Interviewer: The target is a DUF6883 domain-containing protein from Cyanobacteriota: MKLPNGHKADLGDKLERYSLNPDHPKGKHKALLFEKRLGITLKNKDILEQALREAAREGEAEFYKIDPYGTHYDLEFSLKTDVGSSLILSCWIVRVTEDFPRLTNTYPIDP

The starting binder is this nanobody, numbered sequentially along its chain: QVQLVESGGGLVQPGRSLRLSCAASGYISKALIMAWYRQAPGKQRELVASINFEGYTYYADSVKGRFTISRDNGKNTVYLQMNSLKPEDTAVYYCNVGGDSYWGQGTQVTVSS

The two are predicted to dock like this:
């Protein structure tokens, strides 16, 4: 199924603060994978941002759970760059107070 | 402007059932969660159950197996089937859409011998 209102997807600052941040205690491993497999860093993050927005609009999301904070979804998509290709996991929440998906996590996964 | 109207509350004996209904008037985004909350005297309002447009549900542990939330997306209506009612279920029950956005006025449920 598609993410609810996926065209309104909000990435916030998740990439800068976490998934592409080489200095984040837990996110640095994701940042390394993005760089090694795809050549993606904070300096060219627009490549990943555009791919995430396209995935949120058109991709096949999977229900993960519903809890007091909202509905959580997982969405896998393939991304290819001039460095390589990888399957990407993106995790989203539609908060109970909102009607659009927010990015909560993203990282490369093995096929 | 959305208005929420609850119905179905009342006084019942322990072990009996009630069915609450809440109809929403006006436009609501289908991405918004519909929910039932309750508030007993002297306690904070608590989430009882929620349901999204796709029909996935959440239940508080205190009501799992006894209460069932459902929604009719065509009528913008949410229901709470309350079975095996206990005195501790006594509260004002509130319909909610979108968290902070829309609240009903509440319907009293009293479970007493």
């Amino acid at each position: 199924m598609k993410l609810p209102n996926g065209h309104k997807a909000d990435l916030g600052d998740k990439l800068e603060r976490y998934s592409l941040n080489p200095d984040h205690p837990k996110g640095k491993h994701k940042a390394l994978l993005f760089e090694k497999r795809l050549g993606i860093t904070l300096k060219n993050k627009d490549i990943l941002e555009q791919a995430l927005r396209e995935a949120a609009r058109e991709g096949e999301a999977e229900f993960y759970k519903i809890d007091p904070y909202g509905t959580h979804y997982d969405l896998e998509f393939s991304l290819k760059t001039d460095v390589g290709s990888s399957l990407i996991l993106s995790c989203w929440i539609v908060r109970v107070t909102e009607d659009f998906p927010r990015l909560t996590n993203t990282y490369p996964i093995d096929p | 402007q959305v208005q929420l109207v609850e119905s179905g509350g009342g006084l019942v004996q322990p072990g009996r059932s009630l069915r609450l209904s809440c109809a929403a008037s006006g436009y609501i985004s289908k991405a918004l969660i519909m929910a039932w909350y309750r508030q007993a005297p002297g306690k904070q309002r608590e989430l009882v159950a929620s349901i999204n447009f796709e029909g996935y549900t959440y239940y508080a542990d205190s009501v799992k197996g006894r209460f069932t939330i459902s929604r009719d997306n065509g009528k913008n209506t949410v229901y709470l089937q309350m079975n095996s009612l206990k005195p501790e279920d006594t509260a004002v029950y509130y319909c909610n859409v979108g968290g902070d956005s829309y609240w009903g006025q509440g319907t009293q449920v009293t479970v007493s011998s």

Designer: All structures and binding effects here are computed, not measured, and may be mistaken.

Interviewer: I'm tempted to skip a variant with glutamate in place of the binder's Lys30 and alanine in place of Thr57. Lys30 has no lasting contact, and Thr57 only grazes target Ile66. Would I miss a better binder?

Designer: No, it is predicted to bind about the same, so the starting design remains our template. Glu30 finds no steady partner, and Ala57 still grazes Ile66. Neither original side chain seems to contribute much.

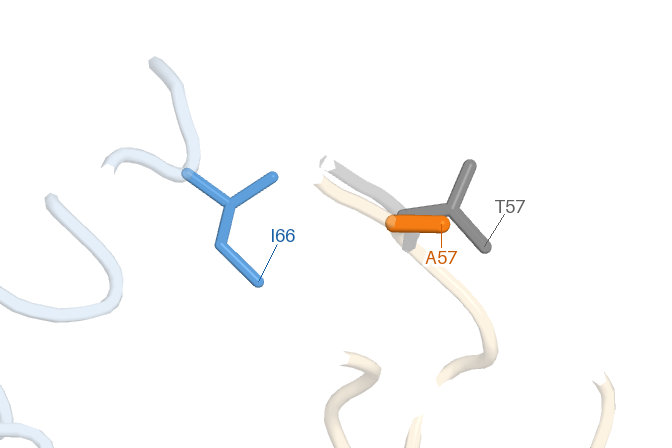
Alanine in place of Thr57 beside target Ile66, with the old side chain gray, the new one orange and target residues blue. Dashes in these pictures mark polar contacts in a single prediction; the description keeps to bonds found in a majority of the models.

Interviewer: Binder Asn52, in CDR2, hydrogen-bonds to target Thr71. Would you expect tyrosine in its place, with tryptophan in place of the peripheral Thr57, to destabilise the complex?

Designer: Yes, the complex is likely severely destabilised. No reliable binding arrangement emerges. Losing the hydrogen bond or crowding the target's strands could explain it, but the edits can't be separated.

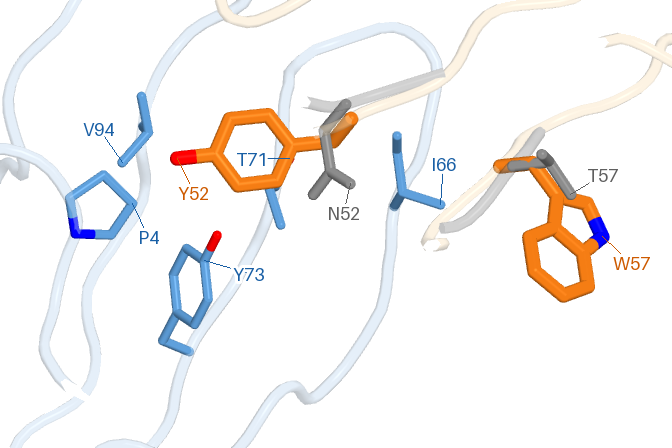
Tyrosine and tryptophan in place of Asn52 and Thr57, overlaid on the template's pose near target Ile66, Thr71 and Tyr73.

Interviewer: I'm planning arginine in place of Tyr58, which lies against target Ile66, Asp67 and Pro68, and phenylalanine in place of Gly98, which brushes target Val96 and Thr97. What happens to binding?

Designer: Predicted binding decreases sharply, and the binder can't be placed with confidence. Arginine may be a poor substitute for a flat ring against that patch, or phenylalanine may not fit in CDR3.

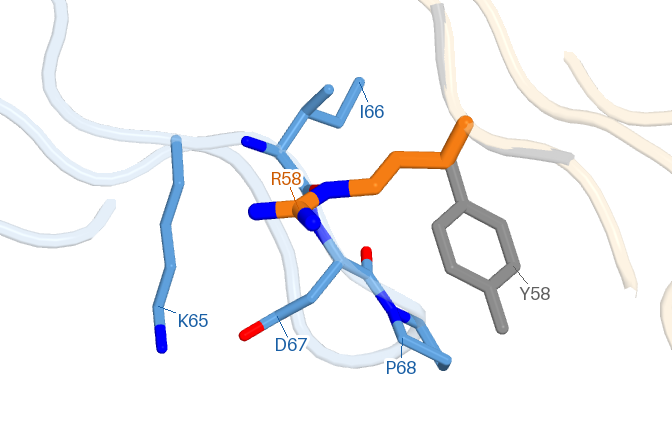
Arginine in place of Tyr58, overlaid on the template's pose near target Ile66, Asp67 and Pro68.

Interviewer: In the binder's CDR1, Leu32 rests on target Asp99. Does arginine in its place leave affinity intact?

Designer: No, predicted affinity drops. Arg32 hydrogen-bonds to the backbone of target Thr97 but gives up the packing against Asp99. A positive charge looks suited to this acidic loop, yet the new bond may not repay the cost of immobilising a long, well-solvated side chain.

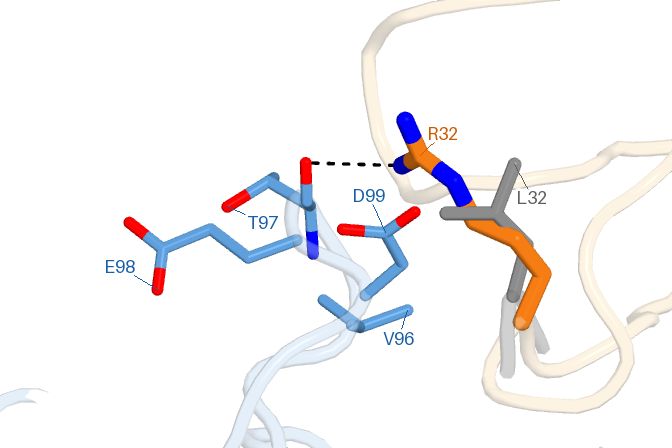
Arginine in place of Leu32, with target Val96, Thr97, Glu98 and Asp99.

Interviewer: Binder Glu54 touches target Met1 and Tyr73, hydrogen-bonding to the latter. With phenylalanine in its place, and tryptophan in place of Tyr58 on the target's Ile66 to Pro68 patch, should we expect improvement?

Designer: No, expect a decline. Trp58 covers the same patch, while Phe54 keeps Met1 but loses Tyr73. Binder Ser29 also loses its hydrogen bond and packing with target Asp99. Those missing polar contacts are a plausible cause.

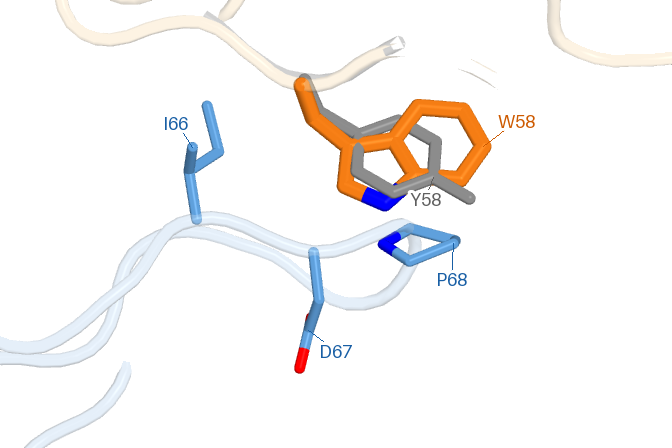
Tryptophan in place of Tyr58, with target Ile66, Asp67 and Pro68.

Interviewer: Can isoleucine alone in place of Glu54, the partner of target Met1 and Tyr73, be regarded as beneficial?

Designer: No, it is predicted to be highly detrimental, leaving no dependable model of the complex. Isoleucine's side chain cannot hydrogen-bond to Tyr73, which suggests that this position needs more than nonpolar contact.

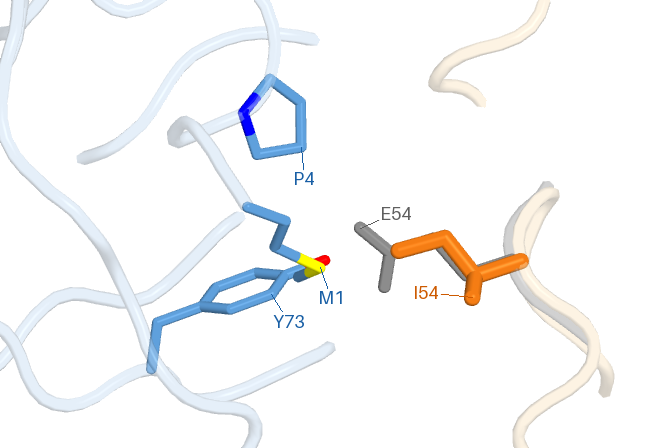
Isoleucine in place of Glu54, with target Met1, Pro4 and Tyr73.

Interviewer: I'm tempted to drop the variant with phenylalanine in place of Tyr56, which leans on target Phe63, and tyrosine in place of Gly98, near target Val96 and Thr97. Would I miss a better binder?

Designer: No, drop it; predicted binding declines steeply, with no clear docking position. Phenylalanine preserves the ring, so I suspect the bulk replacing glycine, although the lost hydroxyl could matter too.

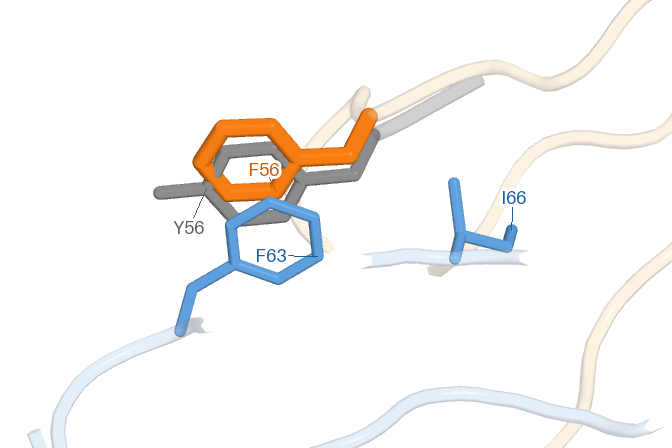
Phenylalanine in place of Tyr56, with target Phe63 and Ile66.

Interviewer: Would arginine in place of Glu54, which hydrogen-bonds to target Tyr73, destabilise the complex?

Designer: Yes, the prediction is strong destabilisation, with contacts too uncertain to read. Arginine is longer, reverses the charge and cannot accept a hydrogen bond as glutamate does. Like isoleucine and phenylalanine, it probably fails to give Tyr73 a suitable partner.

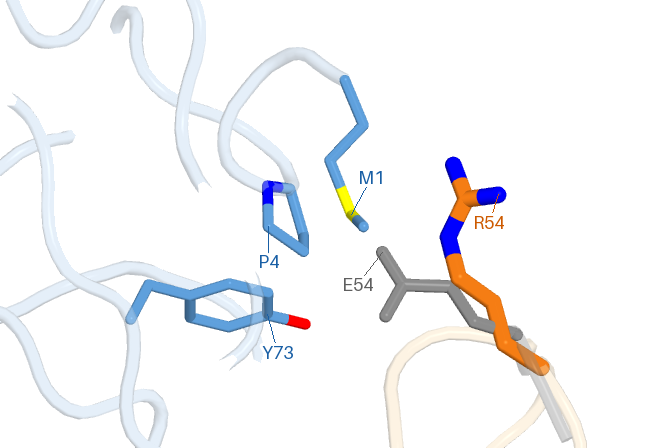
Arginine in place of Glu54, with target Met1, Pro4 and Tyr73.

Interviewer: I'm planning leucine in place of Tyr56 and methionine in place of Tyr58. Those rings cover target Phe63 and the Ile66 to Pro68 patch, respectively. What happens?

Designer: Computed binding decreases greatly, and no convincing complex forms. Both replacements are hydrophobic, so aromatic shape may matter at one or both positions.

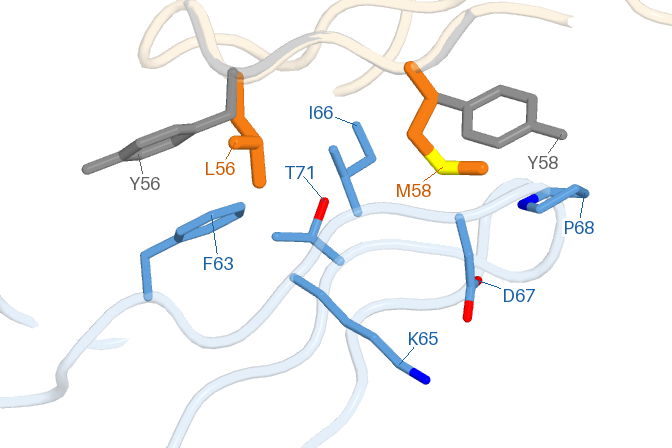
Leucine and methionine in place of Tyr56 and Tyr58, overlaid on the template's pose near target Phe63, Ile66 and Pro68.

Interviewer: Binder Gly99, in CDR3, forms a backbone-to-backbone hydrogen bond with target Val96. Does valine in its place leave affinity intact?

Designer: No, predicted affinity drops dramatically, and the binder's placement becomes uncertain. Valine branches right beside the backbone, so it may crowd the target or distort CDR3.

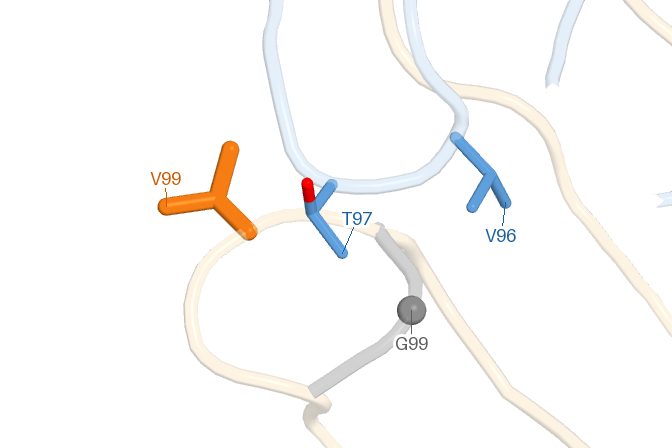
Valine in place of Gly99, overlaid on the template's pose near target Val96 and Thr97.

Interviewer: If we introduced alanine in place of that same backbone-bonded Gly99, plus leucine in place of Ser50, which hardly reaches target Ile66, should the binder improve?

Designer: Yes, improvement is expected, and this variant becomes the template. Leu50 nestles against target Ile66, Pro68 and Val96, while Ala99 trades the backbone bond for contact with target Asp99. The binder shifts: its Leu32 gains target Pro4 and Val94, and its Ile33 gains Val94, but its Ser29 and Ala31 leave Asp99. Better hydrophobic packing probably helps, though neither edit is isolated.

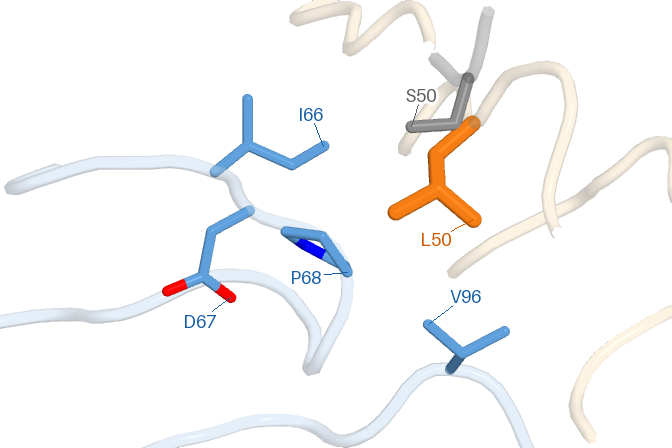
Leucine in place of Ser50, with target Ile66, Asp67, Pro68 and Val96.

Interviewer: On this template, can leucine in place of Asn52, the hydrogen-bond partner of target Thr71, be considered beneficial?

Designer: No, it is modelled as very detrimental, with no trustworthy bound structure. Leucine is close to asparagine in size but lacks the amide, which points to the hydrogen bond as important.

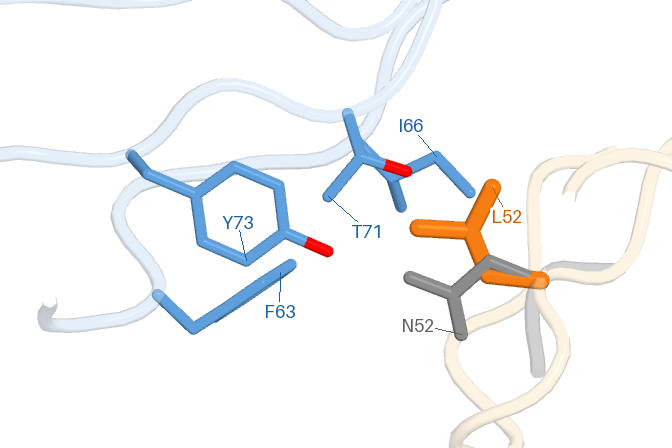
Leucine in place of Asn52, overlaid on the template's pose near target Ile66, Thr71 and Tyr73.

Interviewer: Binder Leu32 now touches target Pro4, Val94 and Asp99, and Tyr58 still covers target Ile66 to Pro68. Would I miss a better binder by skipping asparagine in place of Leu32 with valine in place of Tyr58?

Designer: No, skip it; expected binding declines heavily, and the interface can't be modelled reliably. Valine is probably too short to replace the ring, and asparagine may add to the loss.

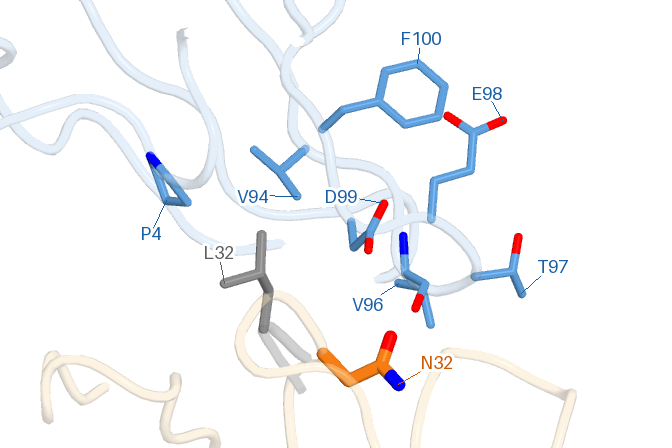
Asparagine in place of Leu32, with target Pro4, Val94 and Asp99.

Interviewer: Consider glycine in place of Ala31, currently without a steady partner, and tyrosine in place of Leu32, against target Pro4, Val94 and Asp99. Would they destabilise the complex?

Designer: No, the complex is likely stabilised, and both edits join the template. Tyr32 lies against target Glu98 and Asp99, and Gly31 skims the surface nearby. Binder Ser29 now hydrogen-bonds to target Asn5 and Asp99 and rests against the latter. Binder Ile33, Leu50 and Ala99 lose target Val94, Pro68 and Asp99, respectively. Perhaps CDR1 settles closer, and Ser29's bonds outweigh those losses.

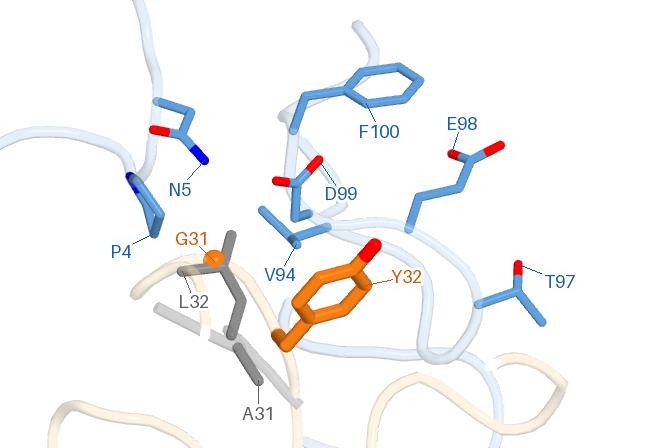
Glycine and tyrosine in place of Ala31 and Leu32, with target Pro4, Asn5, Glu98 and Asp99.

Interviewer: I'm planning alanine in place of Ser29, bonded to target Asn5 and Asp99, and phenylalanine in place of Tyr32, against target Glu98 and Asp99. What happens to binding?

Designer: Predicted binding decreases sharply. Each edit removes a hydroxyl, but Phe32 keeps its contacts, whereas Ala29 loses the hydrogen bonds and only brushes those partners. The serine edit is the likelier cause.

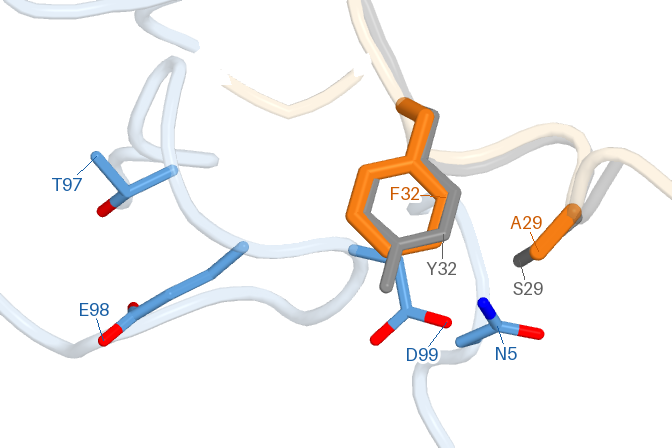
Alanine and phenylalanine in place of Ser29 and Tyr32, with target Asn5, Glu98 and Asp99.

Interviewer: Does alanine alone in place of Tyr32, whose ring meets target Glu98 and Asp99, leave affinity intact?

Designer: Predicted affinity actually increases, making this the template. Ala32 scarcely touches those residues, and binder Ala99 now meets target Glu98 instead of Val96 and Thr97. These contacts don't readily explain the gain. Still, the tyrosine appears dispensable, which strengthens the case for Ser29 in the previous variant.

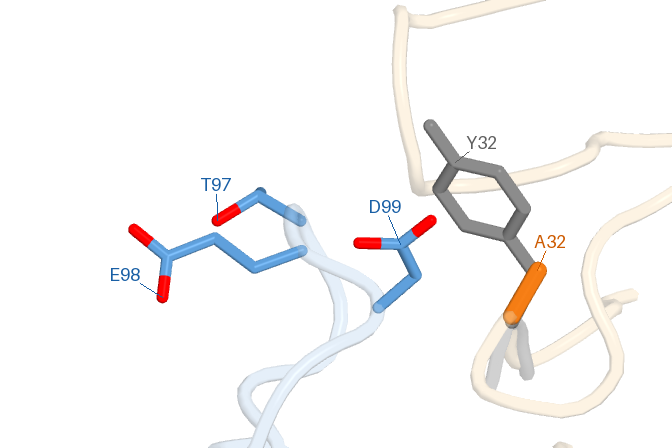
Alanine in place of Tyr32, with target Thr97, Glu98 and Asp99.

Interviewer: Binder Ile33 sits against target Gly70 and Val96. With leucine in its place, and phenylalanine in place of Tyr58 over target Ile66 to Pro68, should we expect improvement?

Designer: No, expect a decline. Leu33 keeps Gly70 but exchanges Val96 for Ile66, while Phe58 retains the ring's contacts. Losing Val96 may be the cost, though I can't rule out the missing hydroxyl.

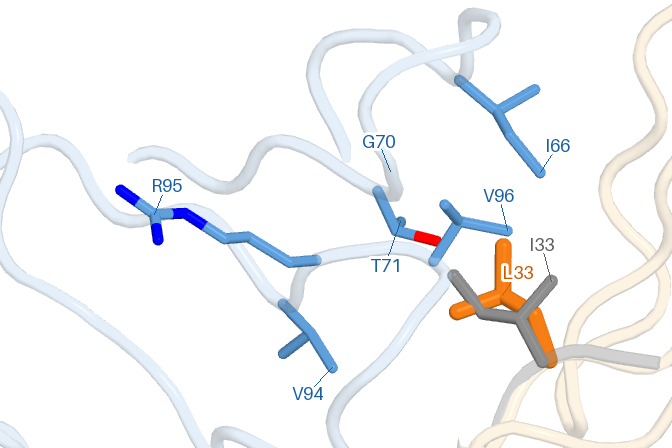
Leucine in place of Ile33, with target Ile66, Gly70 and Val96.

Interviewer: Take histidine in place of Ala32, which grazes target Glu98 and Asp99, and lysine in place of Asn52, bonded to target Thr71. Can that be regarded as beneficial?

Designer: No, it is predicted to be severely detrimental, and no credible binding mode appears. Lysine probably cannot reproduce the short amide's bonding geometry, consistent with the other Asn52 replacements. Histidine's share is unknown.

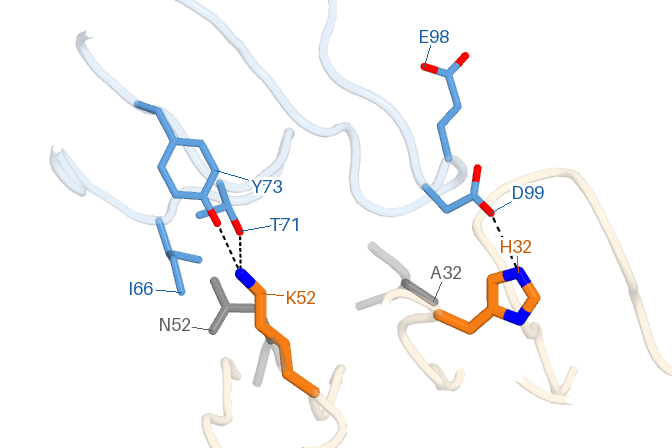
Histidine and lysine in place of Ala32 and Asn52, with target Thr71, Tyr73, Glu98 and Asp99.

Interviewer: I'm tempted to drop the variant with histidine in place of Asn52, again at target Thr71, and leucine in place of Ala99, which touches target Glu98. Would I miss a better binder?

Designer: No, drop it; computed binding falls a long way, with no well-defined complex. Histidine can hydrogen-bond, but its ring may not suit the site, and leucine may be too large for CDR3. Either could be responsible.

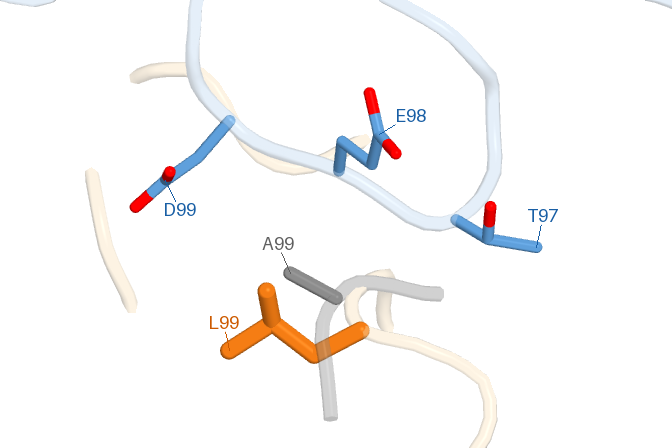
Leucine in place of Ala99, with target Thr97, Glu98 and Asp99.

Interviewer: Which design comes out best overall?

Designer: The current template, predicted to bind far better than the start. It carries glycine in place of Ala31, alanine in place of Leu32, leucine in place of Ser50 and alanine in place of Gly99.

Its sequence is: QVQLVESGGGLVQPGRSLRLSCAASGYISKGAIMAWYRQAPGKQRELVALINFEGYTYYADSVKGRFTISRDNGKNTVYLQMNSLKPEDTAVYYCNVGADSYWGQGTQVTVSS

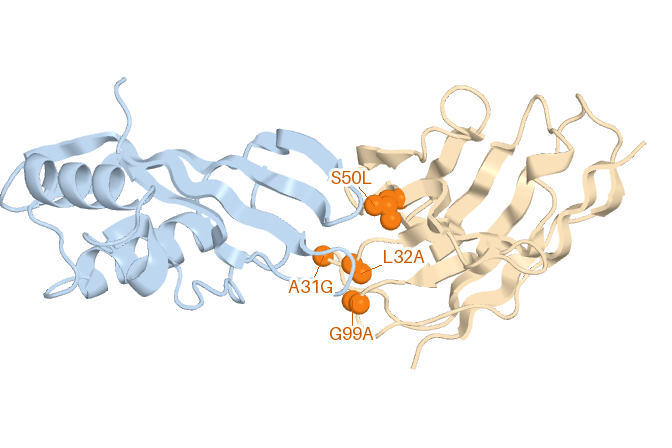
The final complex, with the target pale blue, the binder pale orange and side chains that differ from the start as orange spheres.

Interviewer: What does this target want from a binder?

Designer: The predictions favor well-placed polar groups around a hydrophobic and aromatic patch. The binder's polar anchors are Ser29, a small hydroxyl for target Asn5 and Asp99; Asn52, a short amide for target Thr71; and Glu54, a carboxylate for target Tyr73, beside Met1.

For packing, they favor the rings of binder Tyr56 on target Phe63 and binder Tyr58 across target Ile66, Asp67 and Pro68. Aliphatic side chains complete the patch, with binder Ile33 on target Gly70 and Val96, framework Leu47 on target Pro68, and binder Leu50 on target Ile66.

Facing the target's acidic loop at Glu98 and Asp99, they favor small binder residues: Gly31, Ala32 and Ala99. They argue against replacing the polar anchors or the CDR2 rings, putting arginine at binder position 32, or placing bulky side chains at binder positions 98 and 99, although several of these lessons rest on paired edits.